Nanobody design against the GUN4 domain-containing protein of Okeania sp. SIO1H6

The surface covered by this nanobody combines helices rich in charged side chains with neighbouring loops that carry aromatic and glycine residues. It belongs to the GUN4 domain-containing protein from the cyanobacterium Okeania sp. SIO1H6, part of a family known for binding tetrapyrroles and stimulating chlorophyll synthesis. Basic and acidic groups lie close together here, with greasy patches between them, so a binder has to match charge and shape at once. Both the structures and the outcomes below are computed, judged at the modelled interface, and not measured; whether any design really binds is unknown.

Target sequence: MPINMNDIPLVSAKGVDYTKLRNLLAEGKWTEADFETYRVMVKVAGRESEGWLRDEDVDNFSCQDLGTIDKLWVEYSNSKFGFSVQKQIYQILGGTKEANQQVWIAFADKVGWRKGGKWLNWWEQGFHNRGPYAHGYFPSLTPGDERGGRTGLGVYYIFIPNSPITETCKL
Starting nanobody sequence: EVQLVESGGGQVETGGSLRLSCQASGSFEDFYYLAWFRQRPGKEREFVATILNIGDKTTYGSSVKGRFTISRDNAKSTVYLQMNSLKPEDTAVYYCYALTSSGRSWGQGTQVTVSS

In silico complex, binder last:
């Protein structure tokens, strides 16, 4: 009986409807929920025509919306997934706001974004990687600049854990 | 449940061109991405090209990059694969694929044969 999880408030400062994301998470459709997270984050940032977020869009992201997204991931995954879970993992690995390639690689290996020394591309996350998933794996398909973004290493990752947004929103 | 129907396959000579179409049931609003895969004789299905539903971001397999172009027409609920400079190794059954909020869907495939 899925009663208690419907108590999570679906609030948005940008008029975004989180019902689809909640339903996907409630059904354990993690890959679909990952892409829905991508869709709603692009919408919150007003980047629908570009289809990706710049670092400043991440750093200025709506706290209300980020909180709703993270709470949904954390609660429906029993604290296995979520931006706040990824922040905790990143900090345990010695991560700071300053970019550090060795910490980033260790993080990616830990959460499963990298396997066998290779970065997974976004279609492998949606087609080949059916689990099991490591703690902190999702959200993993995030809209970012193909040639850049906060990590400098991958084109499909928004890296929330080292953004000022985690302190601003008290994530 | 999403239905995908491919068309446009056929026989073409080396160096020729062919355009595949994939008609989807319903609008693309519920789609996260669409893709083409192919299965060459005696091989496993392999990735060819994909297009995200937001921002029209595309990615290609290394063996087709520069020769194939994926595109879509939202009004017709159709995704296309323009295949130029075809080679015998492009001979395969080509499959349309989609990820939607309802899950993963495959088309039944369309045969492409490239003769020397």
């Amino acid at each position: 009986m899925p009663i208690n999880m419907n108590d999570i408030p679906l609030v948005s400062a940008k008029g975004v409807d989180y019902t689809k994301l909640r339903n996907l998470l409630a059904e354990g459709k993690w890959t679909e929920a990952d892409f829905e997270t991508y869709r709603v984050m692009v919408k919150v940032a007003g980047r629908e025509s570009e289809g990706w977020l710049r670092d400043e869009d991440v750093d200025n992201f709506s706290c209300q919306d980020l909180g709703t997204i993270d709470k949904l991931w954390v609660e429906y995954s029993n604290s296995k997934f979520g931006f706040s879970v990824q922040k905790q993992i990143y900090q345990i690995l010695g991560g700071t706001k300053e970019a550090n390639q060795q910490v980033w690689i260790a993080f990616a290996d830990k959460v499963g974004w990298r396997k066998g020394g290779k970065w997974l591309n976004w279609w492998e996350q949606g087609f080949h990687n059916r689990g099991p998933y490591a703690h902190g794996y999702f959200p993993s398909l995030t809209p970012g600049d193909e040639r850049g973004g906060r990590t400098g290493l991958g084109v499909y990752y928004i890296f929330i854990p080292n953004s000022p947004i985690t302190e601003t929103c008290k994530l | 449940e999403v239905q995908l129907v491919e068309s446009g396959g056929g026989q073409v000579e080396t160096g020729g061109s062919l355009r595949l179409s994939c008609q989807a049931s319903g609008s693309f609003e519920d789609f996260y991405y669409l893709a083409w895969f192919r299965q060459r004789p005696g091989k496993e299905r392999e990735f060819v090209a994909t297009i995200l539903n937001i921002g029209d971001k595309t990615t290609y397999g290394s063996s087709v990059k520069g020769r194939f172009t994926i595109s879509r027409d939202n009004a017709k609920s159709t995704v296309y694969l323009q295949m130029n400079s075809l080679k015998p190794e492009d001979t395969a059954v080509y499959y349309c694929y989609a990820l939607t909020s309802s899950g993963r869907s495959w088309g039944q495939g369309t045969q492409v044969t490239v003769s020397s």

Numbering runs sequentially along each chain shown, not by an antibody scheme. On the target, the helices supply Lys20, Glu32, Phe35, Glu36, Tyr38, Arg39, Val42 and Trp122, and the loops supply Lys29, Glu48, Glu50, Gly51 and His128. In the starting model, the binder's CDR1 places Asp30 in a salt bridge with target Lys20, and Tyr32 against Glu32, Phe35, Glu36 and Arg39. CDR2 lays Leu52 and Ile54 on Tyr38, and CDR3 sets Leu99 on Glu32 and Phe35. This design is the first template.

Trial 1 makes two mutations, Thr50 to Val in CDR2 and Arg104 to Glu in CDR3. Together they are predicted to be helpful, and both are carried into the new template. Thr50 packs on target Trp122, while Arg104 hydrogen-bonds to Thr31 and to the backbone of Gly126 but also lies close to Arg130, a like charge. Neither replacement holds a steady target contact, and Leu52 loses its packing on Trp122. The gain therefore doesn't come from visible new contacts; relief of the repulsion at Arg130 is one possible reason, and the two mutations are not separated.

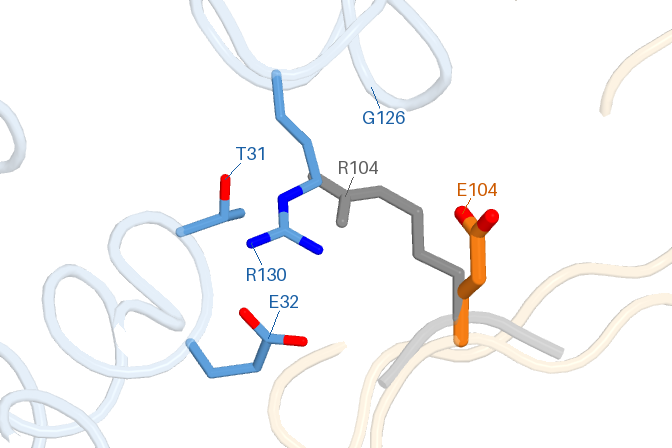
Arg104 to Glu near target residues Thr31, Glu32, Gly126 and Arg130, with the old side chain gray, the new one orange and the target blue. These views use one predicted model apiece and draw its polar contacts as dashes; the text follows the consensus of the predictions, so the two can differ.

Trial 2 tests Ser101 to Lys in CDR3. Predicted affinity is much lower, and the template stays as it is. Ser101 is a small, neutral residue resting on target Lys20. Lys101 still packs there, but now brings a positive charge to a basic spot, close to Arg39 as well. Repulsion between like charges probably accounts for the loss.

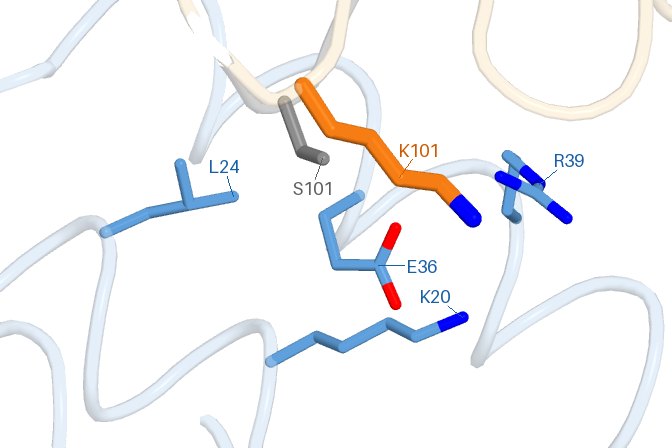
Ser101 to Lys beside target residues Lys20, Leu24, Glu36 and Arg39.

Trial 3 changes Gly55 to Glu, at the tip of CDR2. Computed binding goes down sharply, so Gly55 is kept. The glycine lies lightly against Glu48, Ser49, Glu50 and Gly51 of the target; the glutamate has only slight contact with Glu50 and Trp52. Placing an acid beside Glu50 is likely unfavorable. Elsewhere Asp30 regains its salt bridge with Lys20, yet Leu52 gives up Tyr38 for Trp122, and the overall balance is still strongly negative.

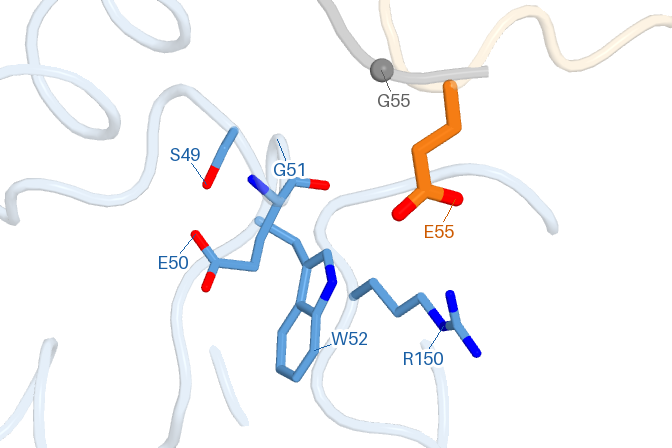
Gly55 to Glu near target residues Ser49, Glu50, Gly51, Trp52 and Arg150.

Trial 4 pairs Tyr32 to Arg in CDR1 with Ser102 to Phe in CDR3. The pair is predicted to be very harmful and is not carried forward. Tyr32 packs on target Glu32, Phe35 and Glu36 and hydrogen-bonds to Glu36, whereas Ser102 only grazes Lys29. Neither new side chain is placed reliably in the model, so its contacts cannot explain the drop. Losing the tyrosine's aromatic packing may contribute, but the trial cannot divide the blame.

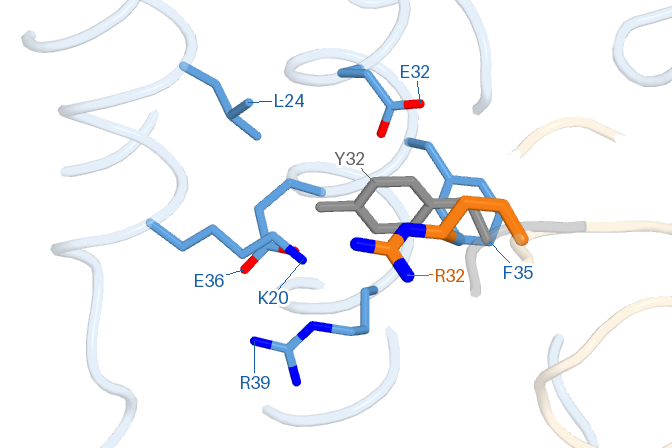
Tyr32 to Arg among target residues Lys20, Leu24, Glu32, Phe35, Glu36 and Arg39.

Trial 5 combines Lys57 to Arg in CDR2 with Leu99 to Glu in CDR3. Here predicted affinity is far lower, and the template is unchanged. Arg57 trades the lysine's salt bridge with target Glu146 for hydrogen bonds to Tyr38 and the backbone of Gly144, plus packing on Trp52. Leu99 packs on Glu32 and Phe35; Glu99 instead forms a salt bridge with Arg130 while sitting close to Glu32. An acid facing Glu32 in place of a greasy side chain is a plausible cause, though the two mutations are tested only together.

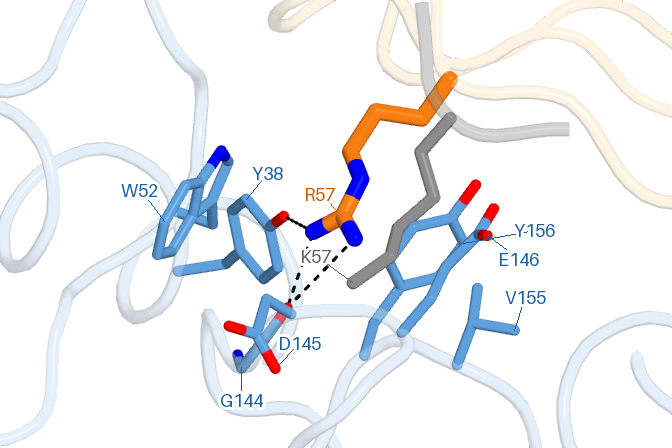
Lys57 to Arg near target residues Tyr38, Trp52, Gly144, Asp145, Glu146, Val155 and Tyr156.

Trial 6 stays in CDR2, with Ile54 to Val and Lys57 to Ile. Computed binding goes up, and both mutations enter the template. Ile54 packs on target Tyr38 and Val42; Val54 touches these along with Arg39 and Gly51. Lys57 gives up its salt bridge with Glu146, and Ile57 packs on Gly51 instead. More nonpolar contact around Gly51 may outweigh the lost charge pair, but which mutation matters more is not settled.

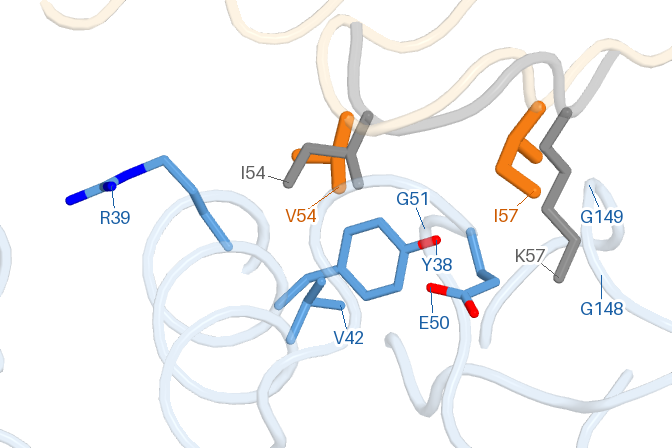
Ile54 to Val and Lys57 to Ile around target residues Tyr38, Arg39, Val42, Glu50, Gly51, Gly148 and Gly149.

Trial 7 introduces Gly55 to Asn and Ile57 to Gln, again in CDR2. The pair is predicted to be harmless, about level with the template, which is retained. Asn55 hydrogen-bonds to the backbone of target Gly51 and packs on it, while Gln57 loses the isoleucine's packing there and only brushes Pro143 and Gly144. Asp30 gains a salt bridge with Lys20, and Ser101 loses a backbone hydrogen bond to Lys29. Gains and losses may simply cancel.

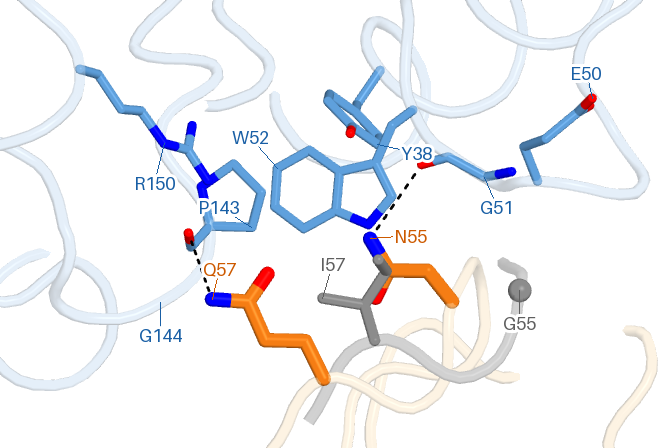
Gly55 to Asn and Ile57 to Gln near target residues Tyr38, Glu50, Gly51, Trp52, Pro143, Gly144 and Arg150.

Trial 8 is a single mutation, Val54 to Leu in CDR2. It is predicted to be helpful, and Leu54 joins the template. Val54 packs on target Tyr38, Arg39, Val42 and Gly51; Leu54 keeps the first three and exchanges Gly51 for Glu48. Tyr33, Phe37 and Tyr97 all lose packing on Phe127, so the improvement comes despite thinner contact there. The larger nonpolar side chain probably fills the patch around Tyr38 and Val42 better.

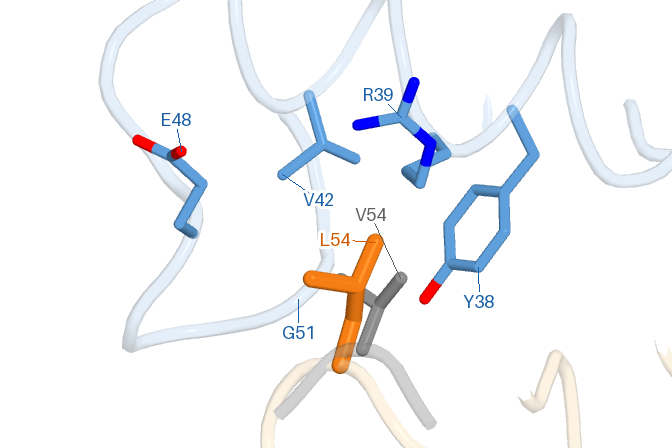
Val54 to Leu over target residues Tyr38, Arg39, Val42, Glu48 and Gly51.

Trial 9 replaces Gly103 with Pro in CDR3. Predicted affinity is lower, and the glycine stays in the template. Gly103 has only a faint contact with target Glu32, and Pro103 has no steady one. So small a change at the interface does not explain the result.

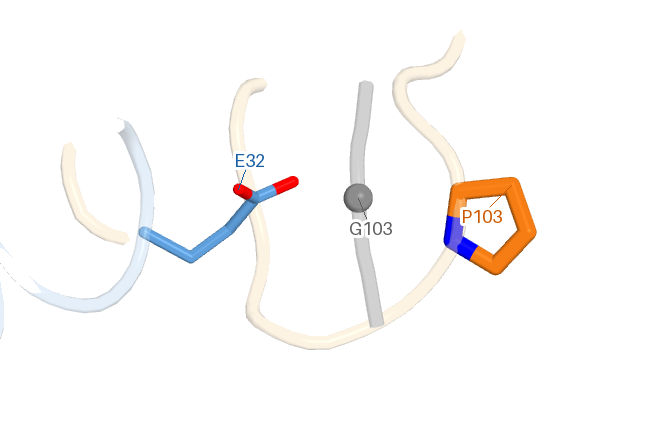
Gly103 to Pro near target residue Glu32.

Trial 10 swaps Phe28 for Leu in CDR1. The effect is neutral by prediction, and the template is not replaced. Neither side chain makes a steady target contact, which fits the flat outcome. Leu52 and Ile57 gain packing on target Tyr156, but this brings no clear benefit.

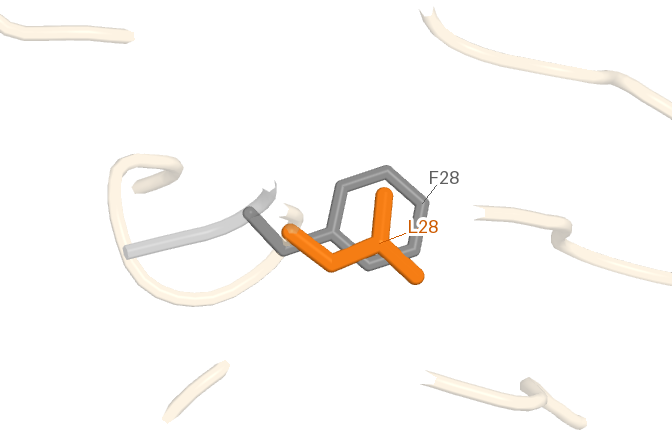
Phe28 to Leu, with no target residue close enough to be drawn.

Trial 11 cuts Leu99 back to Gly in CDR3. This is predicted to be severely harmful, so Leu99 remains. The leucine packs on target Glu32 and Phe35, and the glycine makes no steady contact. The whole binder also shifts in the model, with Tyr33, Phe37 and Tyr97 gaining packing on Phe127. Those gains do not compensate, and the likely reason is the missing nonpolar side chain over Phe35.

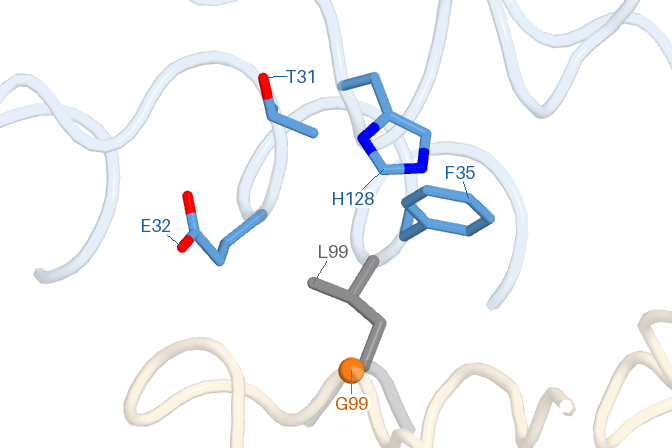
Leu99 to Gly near target residues Thr31, Glu32, Phe35 and His128.

Trial 12 joins Leu54 to Val in CDR2 with Ser102 to Asp in CDR3. Computed binding goes down, and neither mutation is kept. Val54 retains target Arg39 and Val42 and picks up Gly51, but loses Tyr38 and Glu48. Asp102 grazes Lys29 just as the serine does, and no salt bridge appears. Val50 gains packing on Trp123, and Ser101 a backbone hydrogen bond to Lys29. The smaller side chain at 54 is a reasonable suspect, in keeping with trial 8, but Asp102 cannot be cleared.

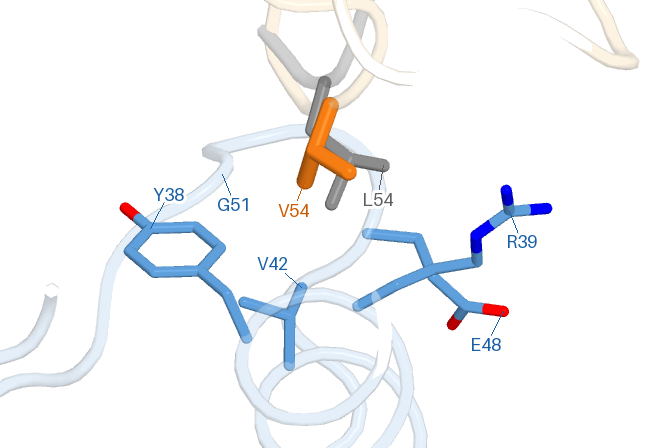
Leu54 to Val over target residues Tyr38, Arg39, Val42, Glu48 and Gly51.

Trial 13 alters two CDR1 residues, Asp30 to Trp and Tyr33 to Phe. Predicted affinity is lower with both in place, and the template stands. Asp30 forms a salt bridge with target Lys20, while Trp30 packs on Arg39 instead. Tyr33 packs on Phe35, Trp122 and His128 and hydrogen-bonds to His128; Phe33 keeps the first two but loses both contacts with the histidine. Giving up a charge pair and a polar contact together could explain the fall, without showing which counts more.

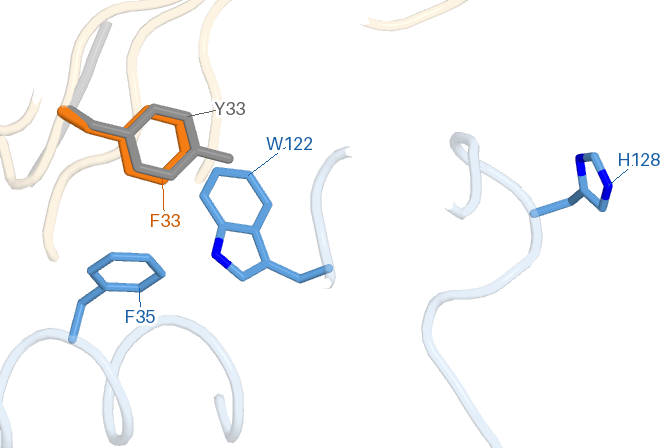
Tyr33 to Phe near target residues Phe35, Trp122 and His128.

Trial 14 brings Ser101 to Lys together with Ser102 to Thr, both in CDR3. The pair is predicted to be strongly harmful and is left out. Lys101 packs on target Lys20, as Ser101 does, and Thr102 touches Lys29 as lightly as Ser102. Phe37 and Tyr97 gain packing on Phe127, while Leu54 loses Glu48. Lysine against lysine is the likeliest problem, matching trial 2, where the same change at 101 is made alone.

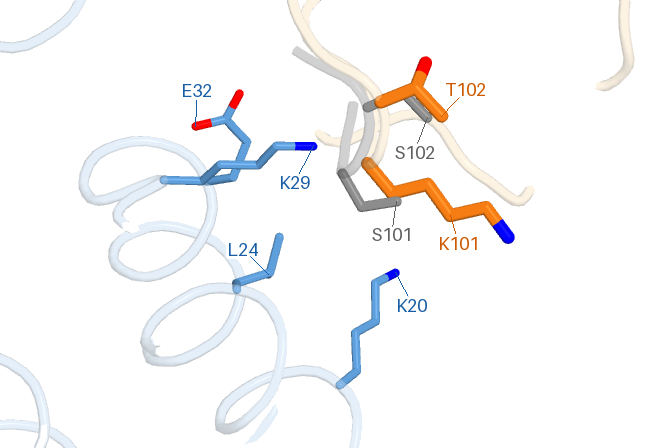
Ser101 to Lys and Ser102 to Thr near target residues Lys20, Leu24, Lys29 and Glu32.

Trial 15 takes Ser101 to Met and Ser102 to Arg in CDR3. Computed binding goes down, and both serines stay. Met101 packs on target Lys20 and adds Arg39, so extra contact alone does not help. Arg102 still only grazes Lys29, where its positive charge is poorly matched. That may be part of the cost, but the bulk of Met101 cannot be ruled out.

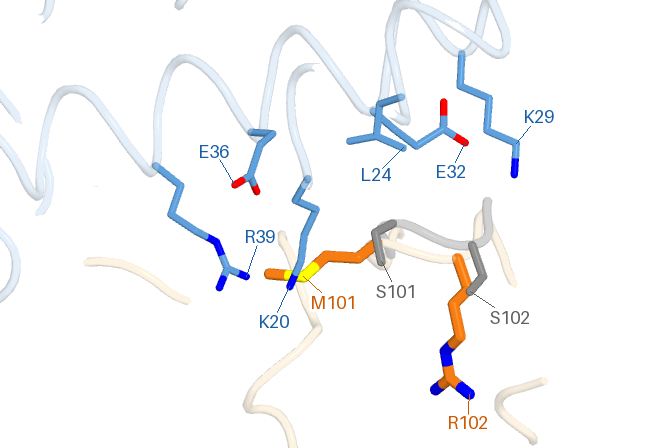
Ser101 to Met and Ser102 to Arg near target residues Lys20, Leu24, Lys29, Glu32, Glu36 and Arg39.

The best design overall is the template set in trial 8. It differs from the start by Val50, Leu54, Ile57 and Glu104, and its predicted affinity is far higher.

Final nanobody sequence: EVQLVESGGGQVETGGSLRLSCQASGSFEDFYYLAWFRQRPGKEREFVAVILNLGDITTYGSSVKGRFTISRDNAKSTVYLQMNSLKPEDTAVYYCYALTSSGESWGQGTQVTVSS

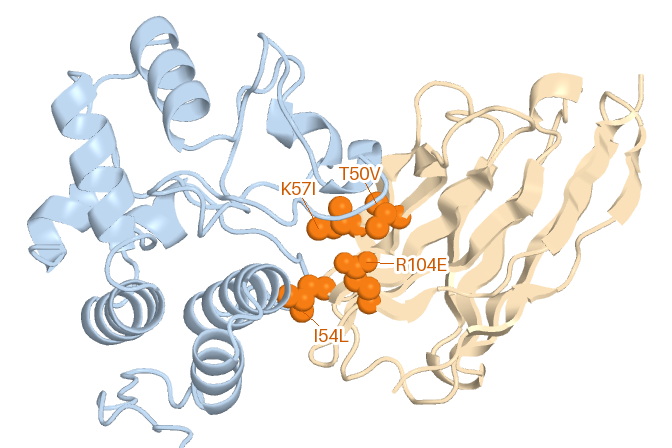
The whole final complex, target pale blue and binder pale orange, with the side chains that differ from the start as orange spheres.

For this target, the predictions favor a binder that puts nonpolar side chains on the greasy patches and respects the charges around them. Leucine at 99 covers Glu32 and Phe35; glycine there is very costly, and glutamate fares just as badly alongside a second change. Leucine at 54 suits Tyr38, Arg39, Val42 and Glu48 better than valine does. Isoleucine at 57 packs on Gly51 and belongs to a helpful pair, though glutamine with Asn55 comes out level, so the need there is looser.

In CDR1, the model favors keeping Asp30 for Lys20, Tyr32 for Phe35 and Glu36, and Tyr33 for Trp122 and His128, although each was changed only alongside another residue. Position 101 calls for something small and uncharged: lysine beside Lys20 is strongly disfavored both times, and methionine does poorly in company with Arg102. At 55, glutamate near Glu50 is best avoided, while asparagine appears tolerable. Gly103 is better not made proline, and position 28 leaves some freedom. Val50 and Glu104 are worth keeping as a pair, since their separate contributions remain unknown.